User: My target is a DUF3861 domain-containing protein: MEKRAHQYKLTLEYLKDAKGEIQSAAPIELNFENHDDIFSIIERQKSKGLFDNLEQATEFAIGLKLFSEVMLKNRKDPLFEELAPAFGQFMKKLKAIPATDKE

The starting design is a 90-residue minibinder: SGDLMLEILEDYKERIKKVKNKEVKEKLEKIVDKLTTMEEEDKVLRKDVEEIDKLFDELAEIGKDEKLVGQIFFFYQIMIDDAKILDKNQ

How does it sit on the target?

Advisor: All structures and binding effects here are computed by a model rather than measured. The binder mainly uses its first and fourth helices. On the first, Leu4, Met5 and Ile8 lie against the target's His35, Leu72, Lys73 and Arg75, while the binder's Asp11 and Arg15 form salt bridges. The fourth lays Phe73, Phe74, Phe75 and Ile78 across a surface that includes target Met71, Leu72, Phe87, Gly88 and Met91. At its end, binder Asp81 and Asp82 meet target Lys65 and Arg44.

User: Take D11K+Q71N. Binder Asp11 forms salt bridges with target Arg75 and Lys76, and binder Gln71 rests against target Glu81. Is predicted binding up, down, or flat?

Advisor: Flat, so the start remains the running best. Lys11 loses the bridges and sits near the like charge of target Lys76, while Asn71 adds a hydrogen bond to the backbone of target Glu81. The bridges may contribute little, or the substitutions may offset each other.

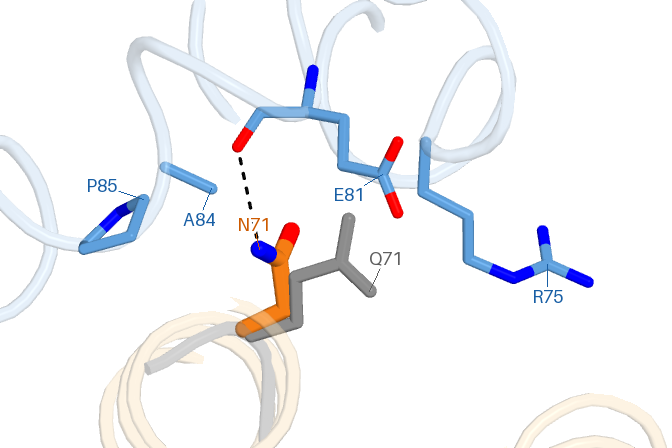
Q71N, with the old side chain gray, the new one orange, and target Arg75, Glu81, Ala84 and Pro85 blue. In every panel, a dashed line is a polar contact in that particular model; the text follows the consensus of the predictions, so the two can differ.

User: Binder Glu39, on the second helix, has no steady target contact. Asp81 pairs with target Lys65 and contacts Arg44 and Met91, but lies near the target's negative Asp36. Can E39K+D81A be regarded as beneficial?

Advisor: No, it is predicted to be inconsequential. Lys39 approaches the like charge of target Lys3, and Ala81 makes a backbone hydrogen bond to target Lys95. Binder Asp82 takes over the bridge to target Lys65, which may cushion the loss of Asp81.

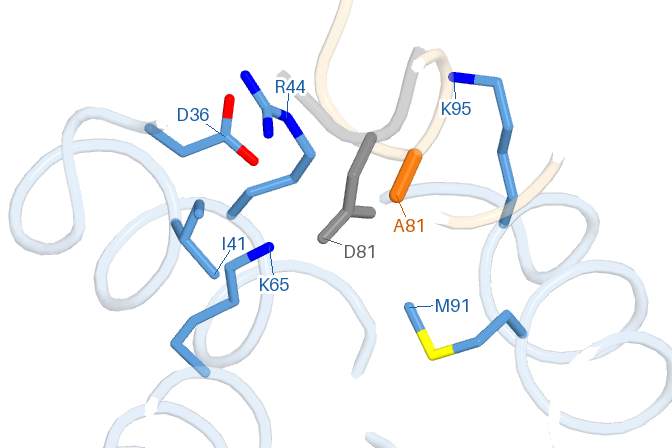
D81A beside target Asp36, Arg44, Lys65, Met91 and Lys95.

User: Any binding penalty from F74V? The binder's ring nestles among target Met71, Leu72, Ala84 and Phe87.

Advisor: None is predicted, and no bonus either. Valine keeps most of those partners, trading target Leu72 for Gly88. This greasy patch apparently does not require an aromatic ring.

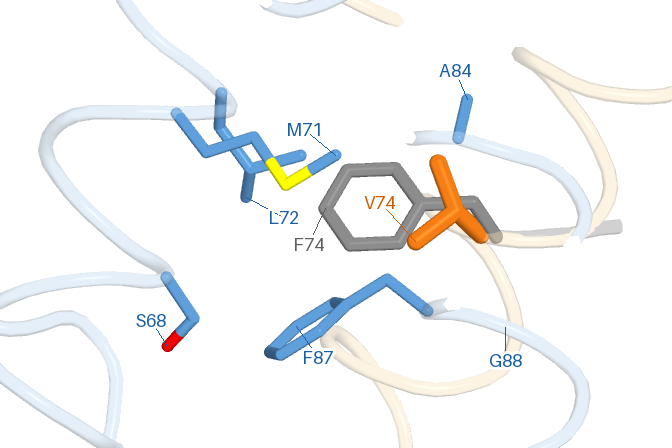
F74V among target Met71, Leu72, Ala84, Phe87 and Gly88.

User: F74H+D81L replaces that same ring, along with the aspartate paired with target Lys65. Does it make the binder stick better?

Advisor: No, modelled binding is worse. His74 touches the same residues as valine does, and Leu81 lies against target Met91 without the salt bridge. A polar histidine may suit the hydrophobic patch poorly, though neither substitution is tested alone.

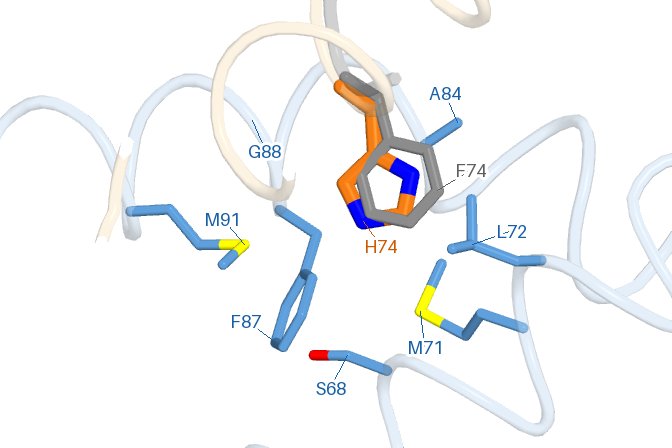
F74H with target Met71, Leu72, Ala84, Phe87 and Gly88.

User: For D81F, which also removes the binder's charge near target Asp36 and Lys65, what is the direction of any change?

Advisor: Upward: predicted binding improves, and this becomes the running best. Phe81 reaches target Ile41, Leu64, Met91, Leu94 and Lys95, and makes a backbone hydrogen bond to that lysine. The ring seems to fill a largely hydrophobic pocket, and burying that surface probably outweighs the lost salt bridge.

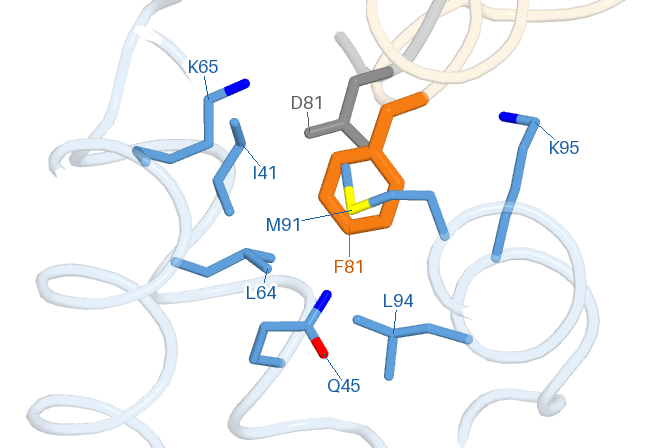
D81F among target Ile41, Leu64, Met91, Leu94 and Lys95.

User: With Phe81 carried forward, binder Glu39 just grazes target Lys3. Up, down, or flat for E39A?

Advisor: Flat, by prediction. Alanine has no steady contact with the target, and there seems to be little to lose at this position in the running best.

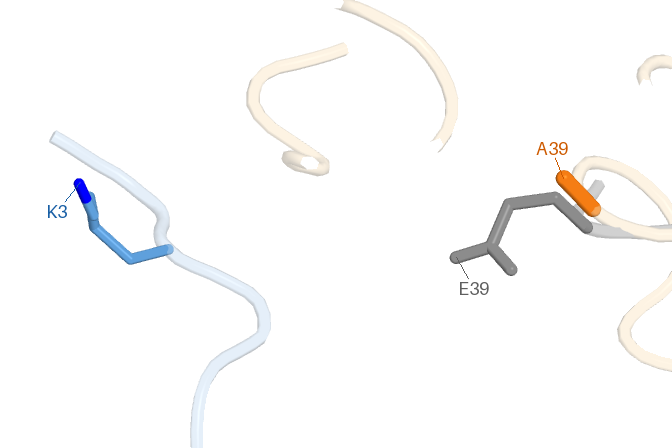
E39A near target Lys3.

User: Binder Gln77 lies against target Gly88 and Lys92, and Phe81 occupies its pocket. Is Q77R+F81Y beneficial for engaging the target?

Advisor: No, it makes no real difference to computed binding and is not kept. Arg77 retains the same neighbours, while Tyr81 preserves the pocket contacts and adds a hydrogen bond to target Gln45. The pocket appears to accept either ring, with the new bond perhaps only repaying the cost of taking the hydroxyl out of water.

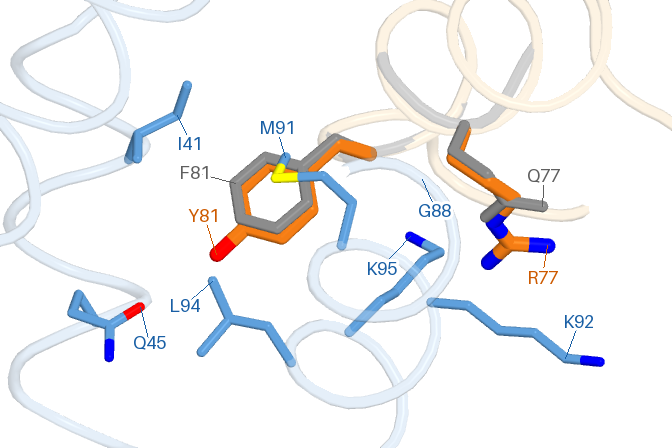
F81Y and Q77R with target Ile41, Gln45, Gly88, Met91 and Lys92.

User: Binder Phe73 covers target Gly88 and Gln89. Any penalty from F73L?

Advisor: Yes, a large predicted penalty. Leu73 only brushes target Gln89. Glycine has no side chain and leaves a flat stretch of helix exposed, which a broad ring probably covers much better than a branched leucine.

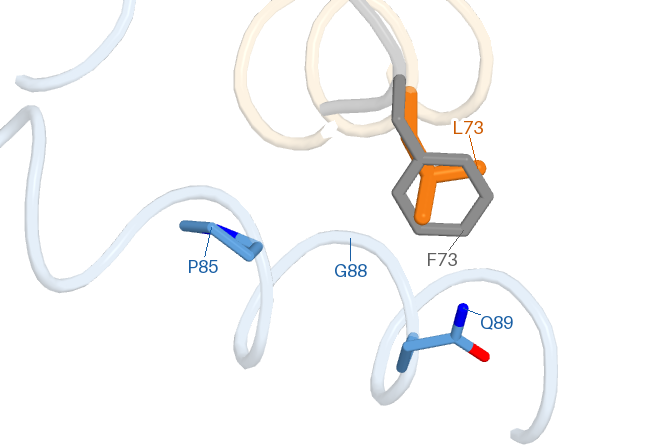
F73L opposite target Pro85, Gly88 and Gln89.

User: Binder Met5 leans on target His35, and the binder's loop residue Ile85 skims target Lys95. Does M5R+I85L improve the grip?

Advisor: No, expected binding stays roughly where it is. Arg5 hydrogen-bonds to target His35 and forms a salt bridge with target Asp36, while Leu85 has no steady contact. The added polar contacts bring no evident gain, possibly because water competes for the same groups.

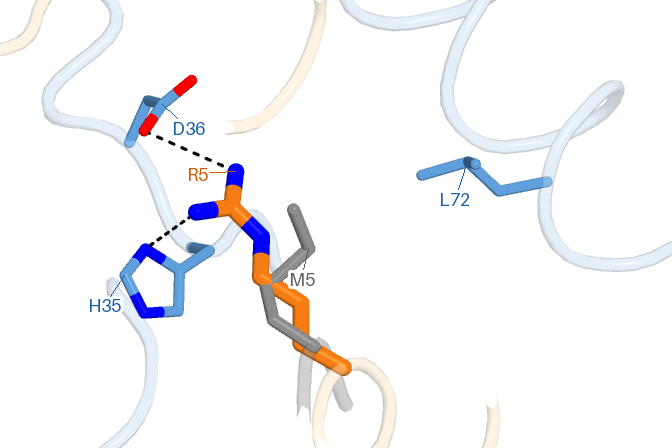
M5R beside target His35, Asp36 and Leu72.

User: Which way does binding move with D3W+F81V? Binder Asp3 sits in a loop near the like charge of target Glu2, and Phe81 spans the pocket from target Ile41 to Leu94.

Advisor: Downward: predicted binding deteriorates sharply. Trp3 only grazes the target's first few residues. Val81 keeps target Met91 and the backbone bond to Lys95 but no longer reaches Ile41, Leu64 or Leu94. An underfilled pocket is the likely cause, although the tryptophan could contribute.

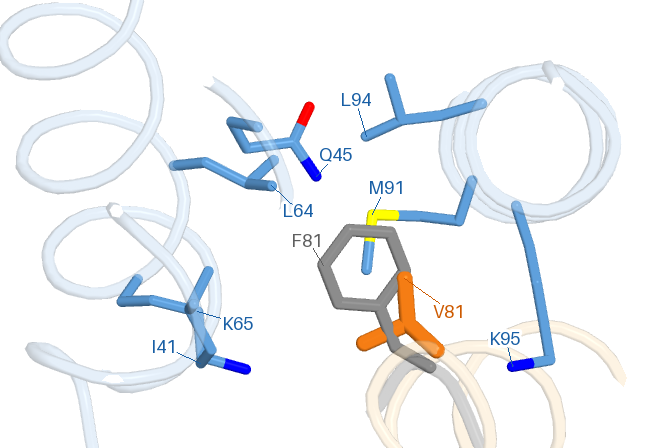
F81V among target Ile41, Leu64, Met91, Leu94 and Lys95.

User: D3V+I80V changes that same aspartate and binder Ile80, which has a backbone hydrogen bond to target Lys95. Up, down, or flat?

Advisor: The prediction is flat. Val3 makes only glancing contact with target Glu2 and Lys3, and Val80 keeps the backbone bond, although binder Phe81 loses its own. Neither replaced side chain appears to carry much of the interface.

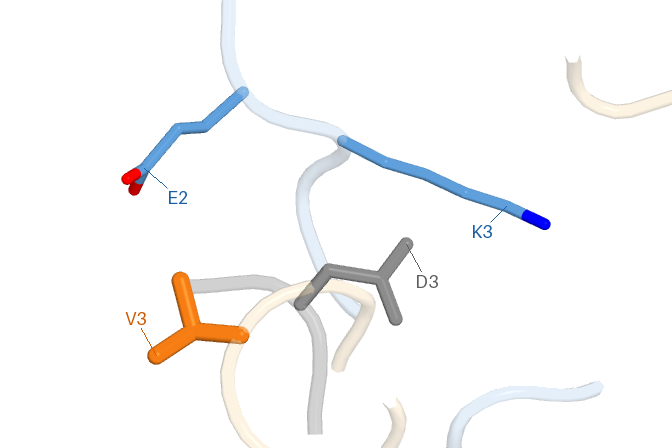
D3V near target Glu2 and Lys3.

User: Binder Asp82, in the loop after the fourth helix, touches target Ile41 and forms a salt bridge with target Arg44. Can D82F be counted as beneficial?

Advisor: No, it is predicted to be detrimental. Phe82 contacts target Ile41, Leu64, Lys65 and Met91, but holds Arg44 only through a backbone hydrogen bond. The extra hydrophobic contact apparently cannot make up for the charge pair.

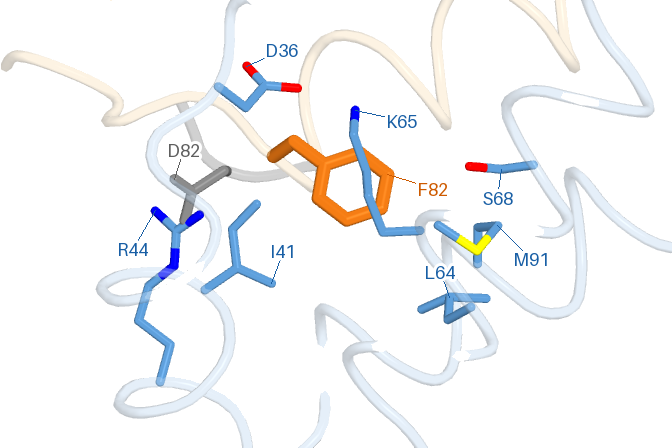
D82F with target Ile41, Arg44, Leu64, Lys65 and Met91.

User: Binder Leu6, on the first helix, has no lasting contact with the target. Does L6F cost anything?

Advisor: Nothing in modelled binding, and it gains nothing. Phe6 also stays out of steady contact, so the larger side chain presumably has no target surface to cover.

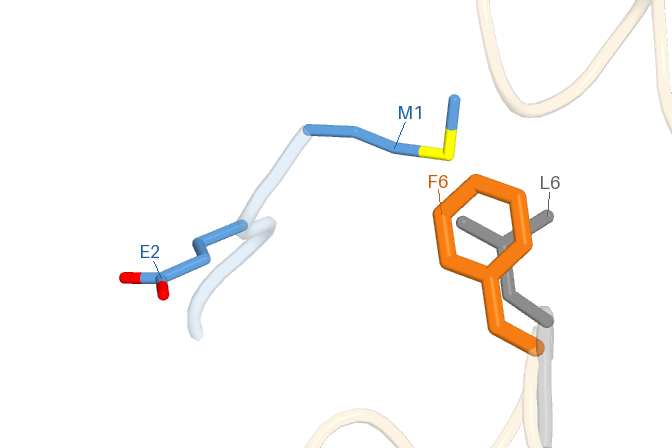
L6F with target Met1 and Glu2.

User: In the running best, binder Arg15 sits near the positive target Arg75. Binder Gln71 hydrogen-bonds to the backbone of Arg75 and lies against it and target Glu81. Does R15E+Q71S make the binder hold on better?

Advisor: Yes, predicted binding improves, and both substitutions join Phe81 in the running best. Glu15 forms salt bridges with target Arg75 and Lys76, though binder Asp11 loses its bridge to the latter. Ser71 scarcely reaches the target, while binder Met5 and Phe75 settle against target Leu72. Better charge matching or a closer fit around the small serine could be responsible, and this variant cannot separate them.

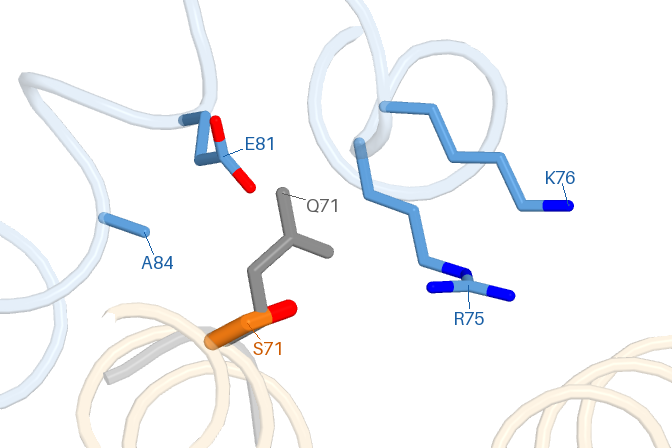
Q71S beside target Arg75, Lys76, Glu81 and Ala84.

User: Binder Gly70 lightly touches target Ala84 and Pro85, while Asp82 now contacts target Ser40 as well as Ile41 and Arg44. In which direction does G70F+D82K take binding?

Advisor: Downward, in the prediction. Phe70 rests on target Pro85, and Lys82 lies along target Asp36 and Ile41 with no salt bridge to Arg44. Reversing the charge beside that arginine plausibly hurts, in line with D82F, but the effect of Phe70 is not isolated.

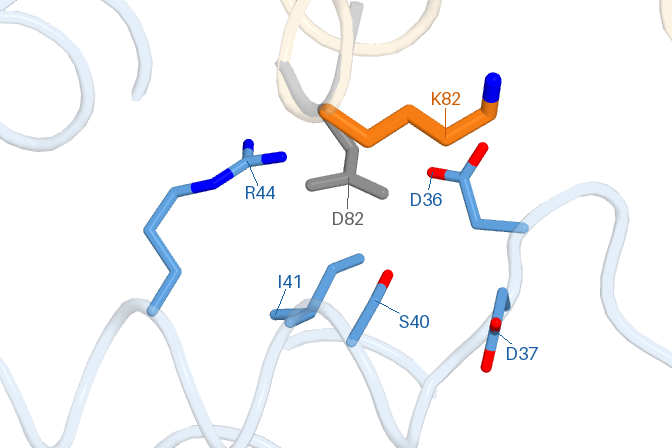
D82K near target Asp36, Ser40, Ile41 and Arg44.

User: Binder Ser71 skims target Arg75 and Ala84, and the binder's loop residue Ala83 has a backbone hydrogen bond to target Lys95. Is S71T+A83S up, down, or flat?

Advisor: Computed binding is flat, so neither is kept. Thr71 still makes only light contact, and Ser83 preserves the backbone bond. These conservative substitutions probably alter the fit too little to matter.

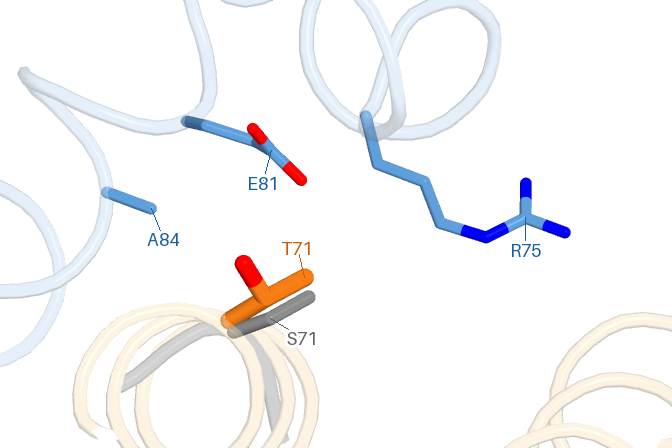
S71T with target Arg75, Glu81 and Ala84.

User: Binder Glu15 pairs with target Arg75 and Lys76, and Phe74 still sits among target Met71, Leu72, Ala84 and Phe87. Can E15R+F74M be regarded as beneficial?

Advisor: Yes, it is predicted to be beneficial and becomes the running best, retaining Ser71 and Phe81. The restored Arg15 bridges to target Glu81 and touches Lys76, despite the nearby positive Arg75. Met74 contacts target Met71, Ala84 and Phe87. Binder Asp11 also regains target Lys76, and binder Ile78 reaches target Ser68. Flexible methionine may fit the patch better, but the rearranged salt bridges could matter too.

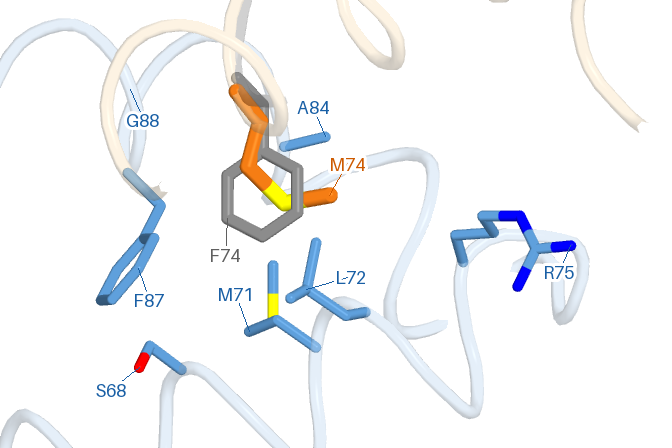
F74M among target Ser68, Met71, Leu72, Ala84 and Phe87.

User: Any penalty from R15E+D42F? It replaces the binder arginine paired with target Glu81 and a binder loop aspartate paired with target Lys3.

Advisor: Yes, a penalty is predicted. This time Glu15 only brushes target Arg75 and Lys76, and Phe42 finds no steady partner. The lost salt bridges may explain the decline, without showing which position matters more. Glutamate at position 15 evidently does not make the same contacts in every design.

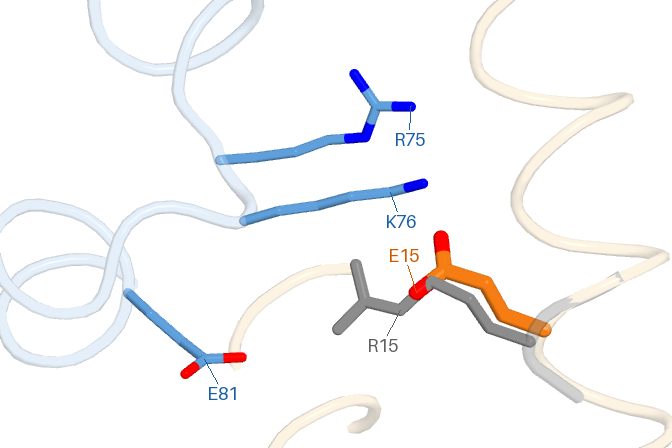
R15E beside target Arg75, Lys76 and Glu81.

User: Binder Asp82 still touches target Ile41 and pairs with Arg44. Does D82M make the binder stick better?

Advisor: No, it makes predicted binding worse. Met82 lies against target Ser40, Ile41 and Arg44 but cannot form the salt bridge, and binder Phe81 loses touch with Ile41. As with phenylalanine and lysine here, the missing negative charge is the likely problem.

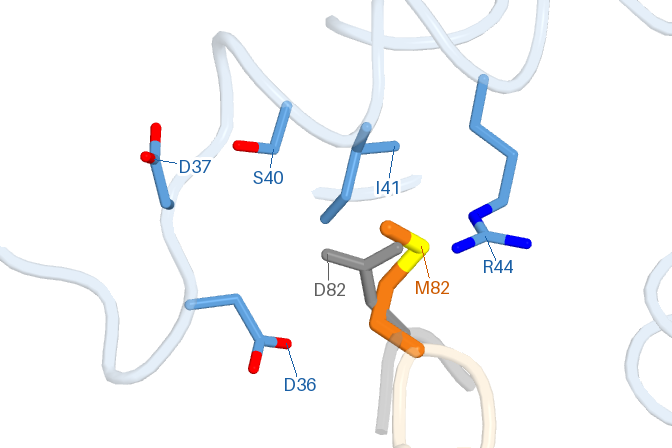
D82M with target Ser40, Ile41 and Arg44.

User: Which design comes out best overall?

Advisor: The one carrying Q71S+F74M+D81F, with position 15 back at its original arginine: SGDLMLEILEDYKERIKKVKNKEVKEKLEKIVDKLTTMEEEDKVLRKDVEEIDKLFDELAEIGKDEKLVGSIFMFYQIMIFDAKILDKNQ

Its predicted binding is far better than the start's and its interface is modelled with confidence, though whether it really binds is unknown.

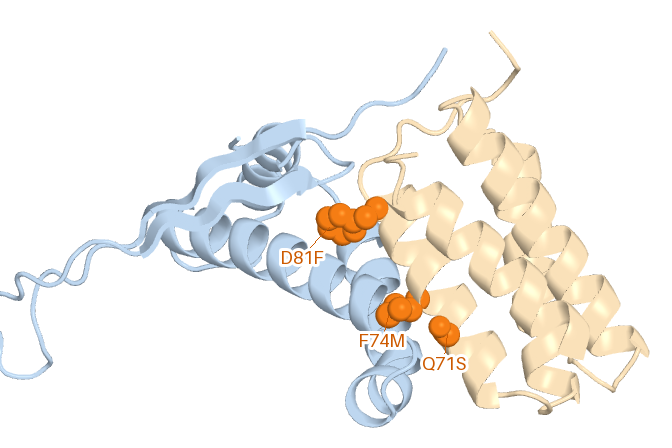
The whole final complex, with the target pale blue, the binder pale orange and the side chains that differ from the start as orange spheres.

User: What does this target want from a binder?

Advisor: The predictions favor a hydrophobic face on the binder's fourth helix, flanked by charge pairs. At binder position 81 they favor an aromatic ring, phenylalanine or tyrosine, for the pocket lined by target Ile41, Leu64, Met91 and Leu94. They also favor phenylalanine at 73, over target Gly88 and Gln89, and aspartate at 82, opposite target Arg44.

Binder position 74 accepts several nonpolar side chains. The best design has methionine there and a small serine at 71, though neither is tested alone. Its first helix covers target Leu72 and supplies salt bridges to Arg75, Lys76 and Glu81, with no clear charge preference at binder position 15.

The predictions argue against leucine at binder position 73 and against giving up the negative charge at 82, even for more hydrophobic contact. Less directly, because the evidence comes from paired substitutions, they also discourage histidine at 74, removing the salt bridges at 15 and 42 together, and shrinking the ring at 81 to a side chain too short for its pocket.